# Editing a minibinder against a JAB domain-containing protein

The target is a JAB domain-containing protein from Xanthomonadaceae.

Target sequence: MGDPDSCGAYFRLRLGNEEREHFEAAFLDSRNRLIATERLFSGTIDGAQVSPRIVAQRALALNATAVVLAHNHPSGHPEPSSADRAITAHLKDILQILDVRLLDHFVVTADQAVSLAVRGML

Starting binder sequence: MSFKEMIKDMMEIIKETDDPEFLKRLLKKFYKKLKKSGDLKAHKKEFKKFFKAAVKALPDNPELREIILEFLEELEKELN

The predicted pose of the binder on its target:
Amino acid sequence: MGDPDSCGAYFRLRLGNEEREHFEAAFLDSRNRLIATERLFSGTIDGAQVSPRIVAQRALALNATAVVLAHNHPSGHPEPSSADRAITAHLKDILQILDVRLLDHFVVTADQAVSLAVRGML
Amino acid sequence: MSFKEMIKDMMEIIKETDDPEFLKRLLKKFYKKLKKSGDLKAHKKEFKKFFKAAVKALPDNPELREIILEFLEELEKELN
Repeated sequence: MGDPDSCGAYFRLRLGNEEREHFEAAFLDSRNRLIATERLFSGTIDGAQVSPRIVAQRALALNATAVVLAHNHPSGHPEPSSADRAITAHLKDILQILDVRLLDHFVVTADQAVSLAVRGML
Repeated sequence: MSFKEMIKDMMEIIKETDDPEFLKRLLKKFYKKLKKSGDLKAHKKEFKKFFKAAVKALPDNPELREIILEFLEELEKELN
């Protein structure tokens, strides 16, 4: 999981053609090797539904030192919403308390994977 | 992230958890973060507010309650 293009392609394969919204996290070790990818939530992602506690619990349980987030937009509109940006900032702050780096958040569609980090939204 | 926002986020997670092992690890990392940053001494007034809020929000579950109380006792020792 070494660069945005490879990571985006990975999540497009997992999520790009899904009919419902899913929120996933890839948990990484200190050498940025993939420990696990987990689908943490399904259904409309409006900020209030993504629980920071659950992300923190899984990161600690897996001894992760970094996390990459992803979710899909079944509508096909790849632009991160204001809600997507807000939850990303919130999770980044919480994970930082735990010494877990939030490396990126991808918004994926069938055609694209948009990196919030590349967009300067992280 | 401001210290006030960090405290708010931690209180929310503490209130939501029913897992003693997660709570122990969470509070251990939170304590180490606070001690390393120097925030414990720099923000005494905010810590007093956090302390009061945490005592008021103690869970009924005895194991969770004990974990939180031990953490609060360690914080109090560092501030005195």

All structures and binding effects here are computed rather than measured, so they may be mistaken.

## 1. F22Y + R25Q

The starting binder is the first template, the best design so far on which edits are made. Its F22 rests against target A56, Q57 and L60, while its R25 contacts L60 and hydrogen-bonds to the L60 backbone and to target N63. The pair is computed to be strongly unfavorable. No reliable pose emerges, so the added hydroxyl and the lost arginine both remain suspects.

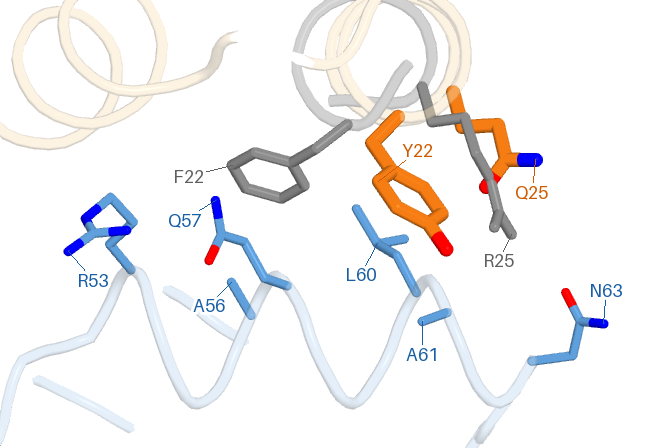
F22Y + R25Q near target A56, Q57, L60 and N63, with old side chains gray, new ones orange and target residues blue. Only one of the repeated predictions is pictured each time, with dashes for its possible hydrogen bonds; the text counts only contacts that most of the models share.

## 2. D9A + F22L

Binder D9 hydrogen-bonds to target H90 and touches I94; binder F22 covers target A56, Q57 and L60. Shrinking both is computed to be very unfavorable, leaving the binder's placement uncertain. Alanine cannot make that hydrogen bond and leucine lacks the broad ring; either loss could matter.

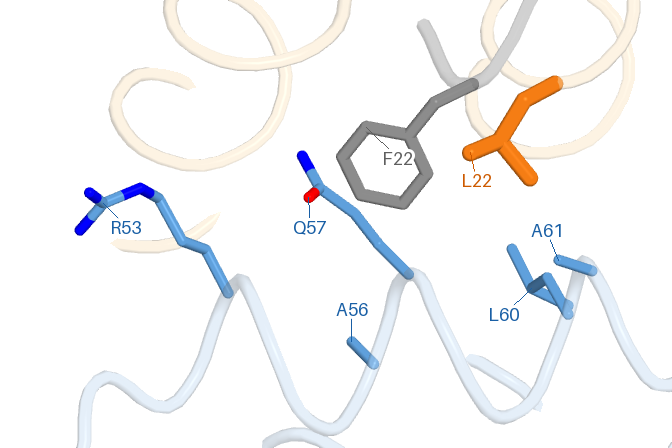
F22L beside target A56, Q57 and L60.

## 3. M10I

M10, on the binder's first helix, leans on target I97. Isoleucine here is computed to be unfavorable. It still meets I97, and binder D19 gains a hydrogen bond to target Q57, so the contacts do not explain the decline.

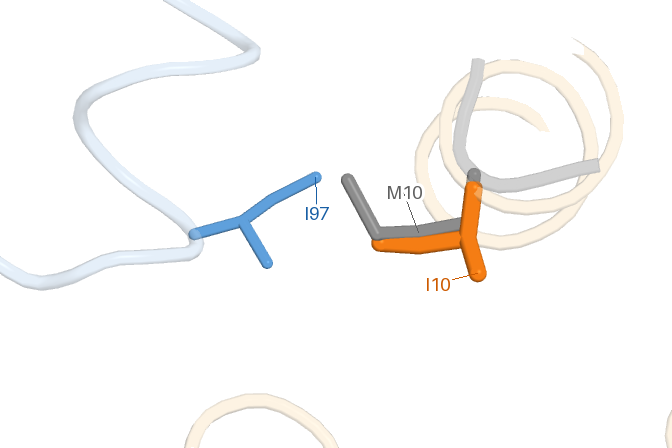
M10I next to target I97.

## 4. E16N

Binder E16 lies against target R53 and forms a salt bridge with it. The edit is computed to be strongly unfavorable. Asparagine, shorter and uncharged, only grazes R53, which suggests that giving up both the packing and the charge attraction is costly.

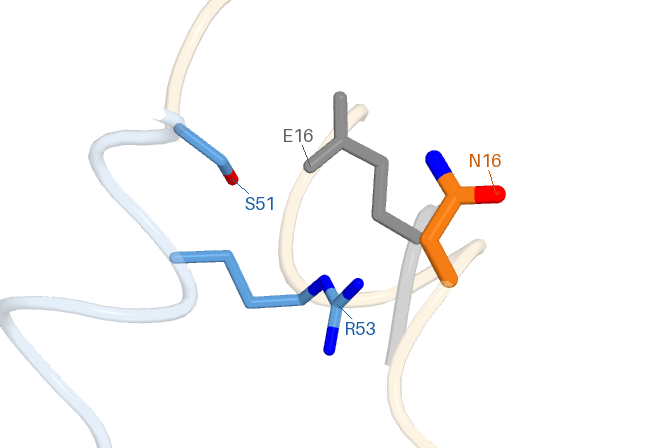
E16N with target S51 and R53.

## 5. M6V + T17N

Binder M6 contacts target I97, and T17, in the loop after the first helix, brushes target R53 and Q57. Together the edits are computed to be highly unfavorable, and no dependable arrangement is found. Valine may be too short to reach I97, but the loop edit could also be responsible.

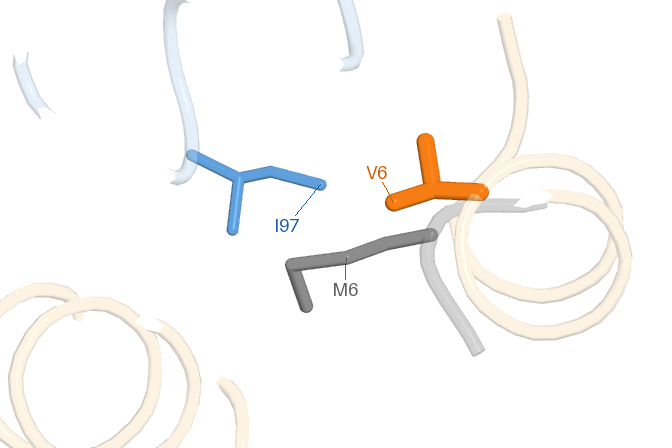
M6V beside target I97.

## 6. M6Q + E16D

In the template, M6 meets target I97 and E16 pairs with target R53. This combination is computed to be very unfavorable. Yet Q6 still touches I97, and D16 keeps both the packing and the salt bridge. The contacts offer no clear explanation, though a polar amide may suit I97 less than methionine does.

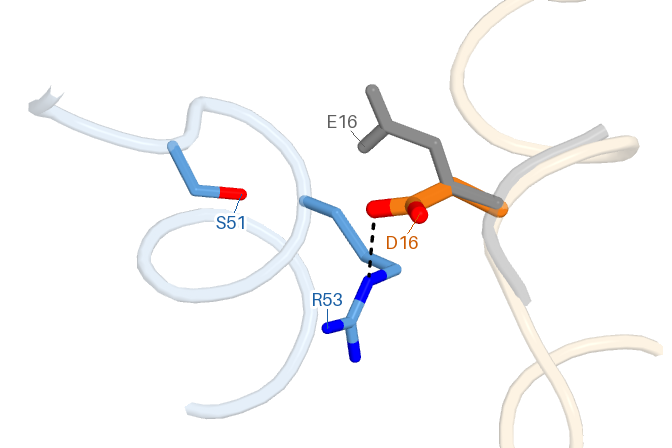
E16D near target S51 and R53.

## 7. M6V + I13D

Binder M6 touches target I97, while binder I13 sits against target R53 and I94. The design is computed to be strongly unfavorable and has no trustworthy pose. Burying a carboxylate beside I94 is plausibly costly, even with an arginine nearby, but its effect cannot be separated from that of M6V.

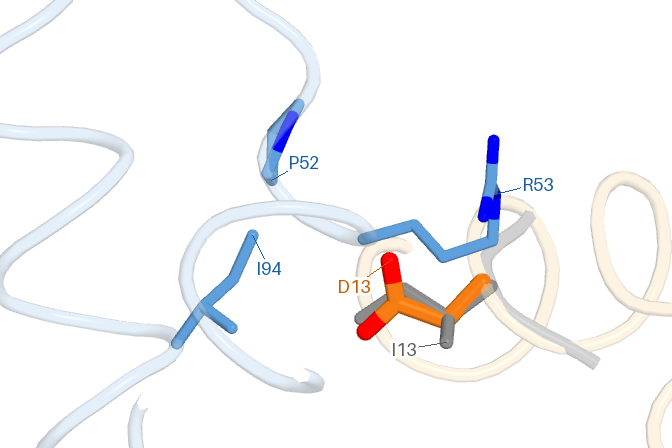
I13D among target P52, R53 and I94, with the variant overlaid on the template's pose.

## 8. D19S

D19, in the binder's loop, makes only glancing contact with target Q57. Serine is computed to be unfavorable. It skims Q57 much as before, while binder K33 loses its hydrogen bond to the backbone of target Q96. That distant loss may contribute, although its link to the edit is unclear.

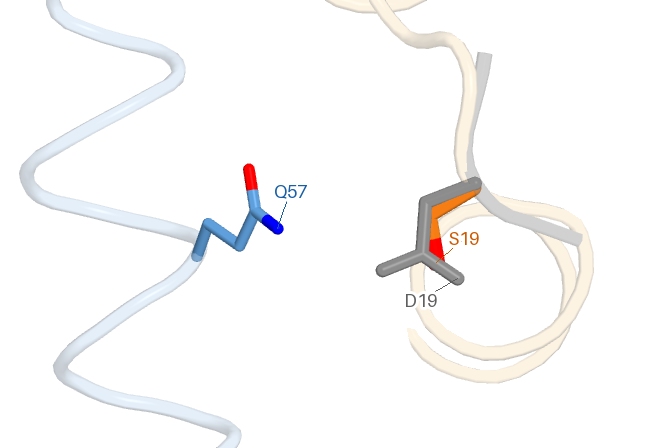
D19S next to target Q57.

## 9. M1E + D9E

Binder M1 lies on target D93 and I97, and binder D9 contacts target H90 and I94. Two glutamates here are computed to be highly unfavorable. The pose is unresolved, but one reasonable guess is that E1 replaces nonpolar contact with repulsion from D93.

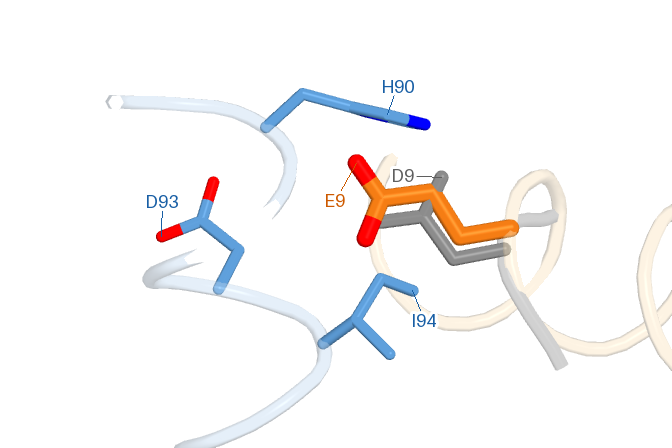
D9E near target H90, D93 and I94.

## 10. M1R + K29W

The template's M1 touches target D93 and I97, while K29, on its second helix, lies along target L60 and L98. The result is computed to be very unfavorable, with no convincing placement. Lysine's flexible carbon chain may fit where a rigid indole cannot, or arginine may be a poor neighbor for I97.

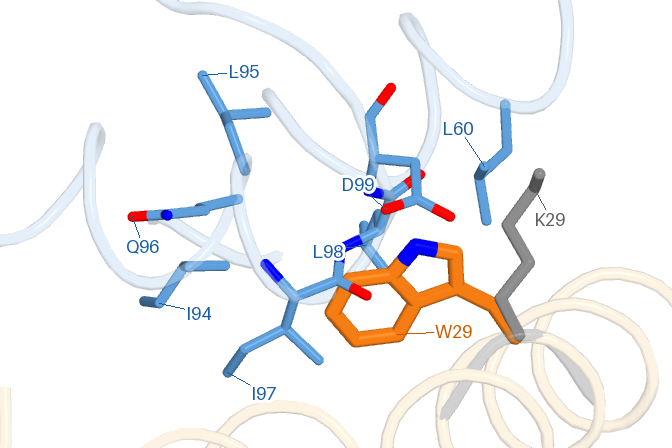
K29W near target L60, I97, L98 and D99, with the variant overlaid on the template's pose.

## 11. T17A

Binder T17 has only light contact with target R53 and Q57. Alanine is computed to be favorable, and this design becomes the template. A17 itself just grazes R53, but binder E16 gains a backbone hydrogen bond to that residue. A smaller side chain may let the end of the helix settle, apparently outweighing a new approach of binder D9 to the like-charged target D93.

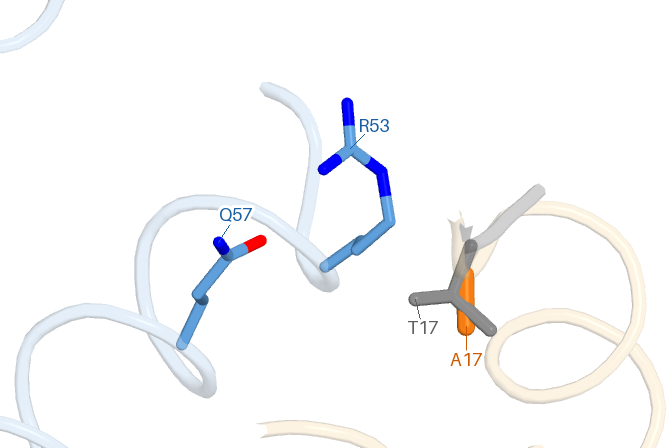
T17A beside target R53 and Q57.

## 12. M10I + K33E

Binder M10 and K33 both touch target I97; K33 also hydrogen-bonds to the target's Q96 backbone and forms a salt bridge with D99. Changing both is computed to be strongly unfavorable, and no reliable complex results. Reversing the charge facing D99 probably hurts, although M10I was already a liability alone in design 3.

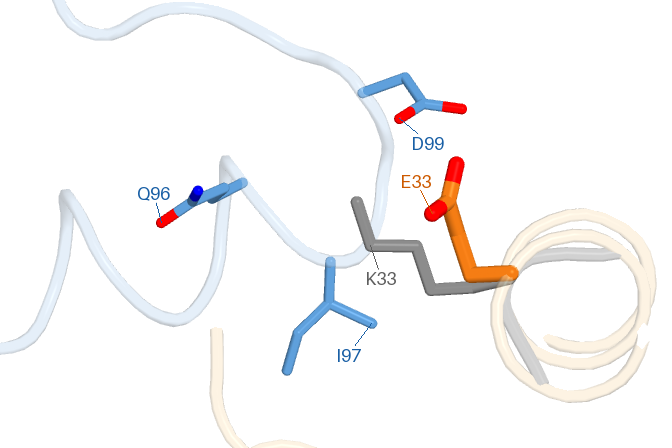
K33E near target Q96, I97 and D99, with the variant overlaid on the template's pose.

## 13. I13V + R25M

Binder I13 contacts target R53 and I94, and binder R25 lies on target L60, hydrogen-bonding to its backbone and to N63. The pair is computed to be favorable, so both edits join T17A in the template.

V13 and M25 preserve the packing, though the arginine's hydrogen bonds are gone. Binder M10 now reaches target L98, and binder E12 takes over from D9 in bonding to target H90. The salt bridge from binder E16 to R53 and the bond from binder K33 to Q96 also disappear. A better nonpolar fit may outweigh these polar losses, but neither edit can claim the gain alone.

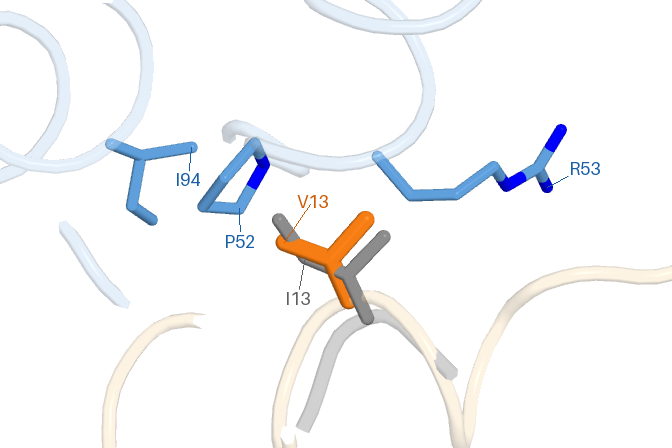
I13V among target P52, R53 and I94.

## 14. D9L

Binder D9 now touches target I94 and sits near the negative target D93. Leucine is computed to be about neutral, so the template stays. L9 contacts target D93, I94 and I97, and binder F30 also reaches I97. Removing a repulsion and adding contacts looks helpful, so the contacts leave this outcome unexplained.

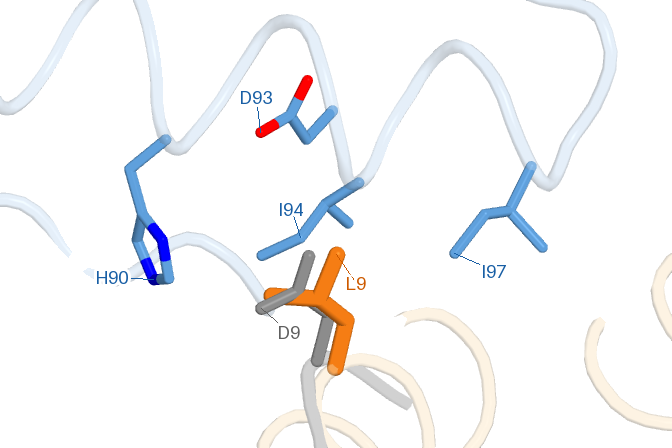
D9L with target H90, D93, I94 and I97.

## 15. F22Y + K29R

Binder F22 now spans target R53, A56, Q57 and L60, and binder K29 meets target L60 and L98. These chemically modest edits are computed to be very unfavorable, with no settled pose. As in design 1, the hydroxyl may lack room or a bonding partner, but again a second edit clouds the cause.

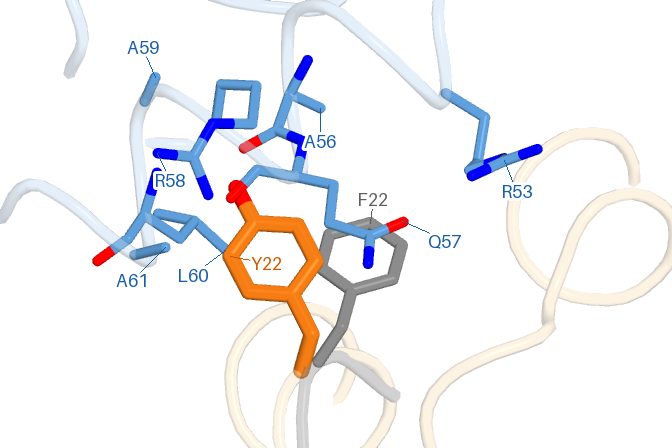
F22Y near target R53, A56, Q57 and L60, with the variant overlaid on the template's pose.

## 16. E16F + F22Y

Binder E16 hydrogen-bonds to target S51 and meets R53 through packing and a backbone hydrogen bond. Binder F22 covers target R53, A56, Q57 and L60. The design is computed to be highly unfavorable, and its placement is uncertain. Phenylalanine's side chain cannot bond to S51, which may add to any cost of tyrosine.

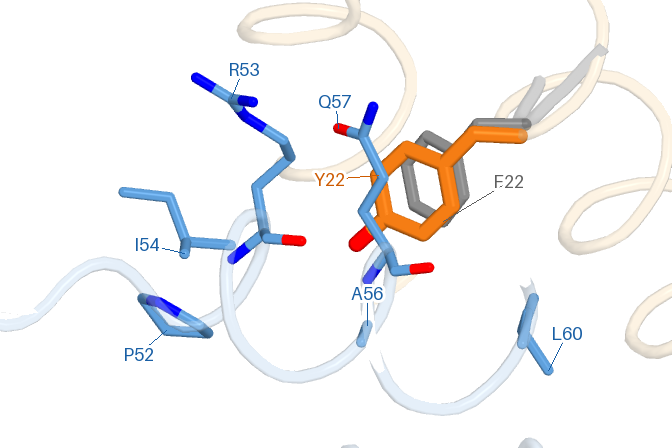
F22Y beside target P52, R53, A56, Q57 and L60, with the variant placed on the template's pose.

## 17. D9L + E16D

Binder D9 sits by target D93 and I94, while binder E16 engages target S51 and R53. This pair is computed to be favorable and enters the template. L9 contacts target D93, I94 and I97; D16 keeps the glutamate's contacts and restores the R53 salt bridge.

Since D9L alone was about neutral on the same template, the gain points to E16D, at least alongside L9. The shorter acid may place its charge better. Its poor showing in design 6 could reflect M6Q or the earlier template.

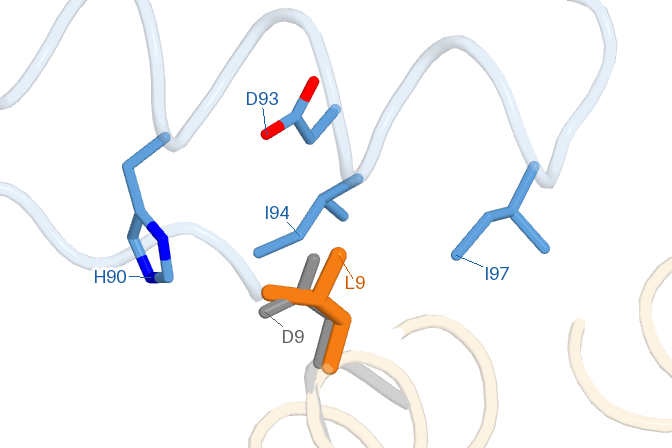
D9L beside target H90, D93, I94 and I97.

## 18. L9Y + K33W

Binder L9 lies across target D93, I94 and I97, and binder K33 touches I97 and pairs with target D99. Two aromatics here are computed to be strongly unfavorable, with no credible pose. Either ring may crowd the surface around I97, and tryptophan cannot supply the salt bridge.

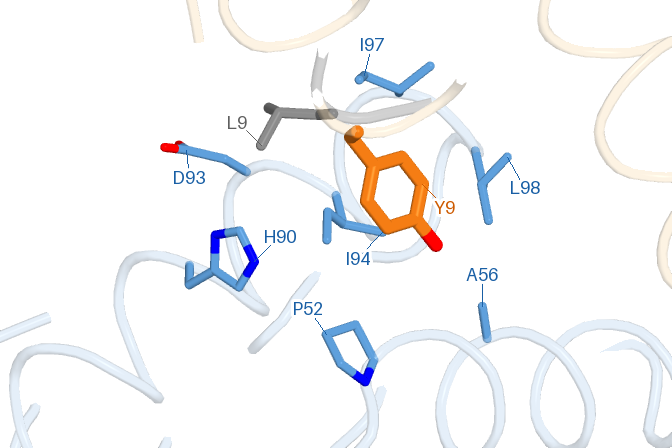
L9Y near target H90, D93, I94 and I97, with the variant overlaid on the template's pose.

## 19. D18Y + F22L

Binder D18 forms a salt bridge with target R53, and binder F22 rests on target R53, A56, Q57 and L60. Replacing both is computed to be very unfavorable.

The binder shifts: Y18 hydrogen-bonds to target H90, and L22 meets target R53 and I94. Binder D19 and E21 engage R53 and binder M25 reaches target A56, but binder M1 loses target D93 and I97, and M6 loses I97. The original pair probably helps hold the binder's orientation.

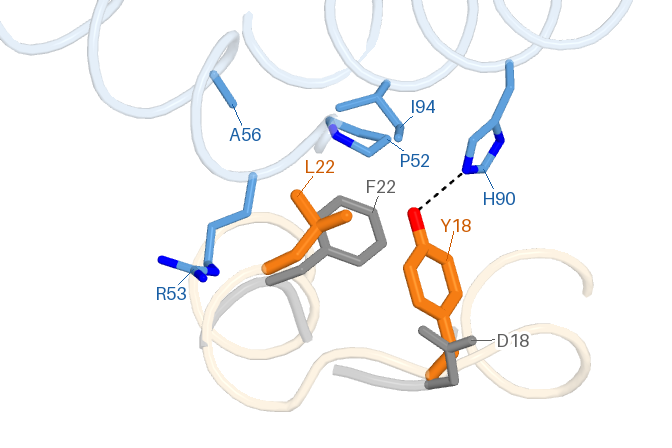
D18Y + F22L near target R53, A56, H90 and I94, with the old binder overlaid on the new pose.

## What this target wants from a binder

Design 17 is the best overall, carrying D9L + I13V + E16D + T17A + R25M. It is computed to be far more favorable than the start, with a confidently predicted interface.

Final binder sequence: MSFKEMIKLMMEVIKDADDPEFLKMLLKKFYKKLKKSGDLKAHKKEFKKFFKAAVKALPDNPELREIILEFLEELEKELN

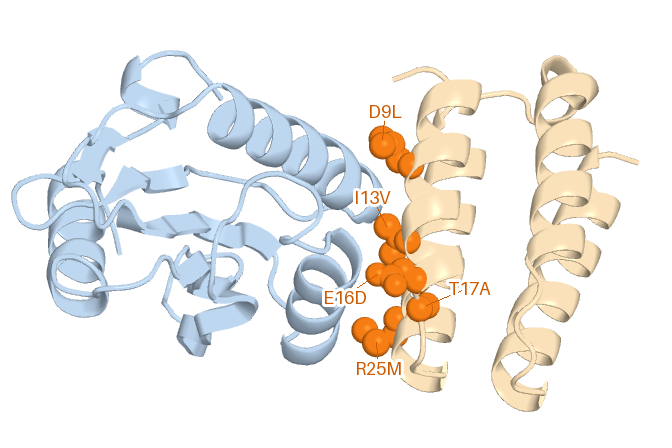
The final complex, with the target pale blue, the binder pale orange and side chains that differ from the start as orange spheres.

The predictions favor aliphatic side chains over the target's I94, I97 and L98, supplied by binder M1, M6, L9, M10, V13 and L26. Around target L60 they favor binder F22, M25 and the carbon chain of K29. Every design replacing F22 fares much worse, although none changes it alone.

Around this core, they favor acids at binder positions 16 and 18 facing target R53, with aspartate preferred at 16 in the final setting and a small alanine at 17. Binder E12 provides a hydrogen bond to target H90, and binder K33 a positive partner for target D99.

The predictions argue against asparagine at binder position 16, isoleucine at 10 and serine at 19. Less certainly, because the evidence comes from paired edits, they discourage charges at 1 and 13, an acid at 33, valine or glutamine at 6, and bulky aromatics at 9, 16, 18, 29 and 33.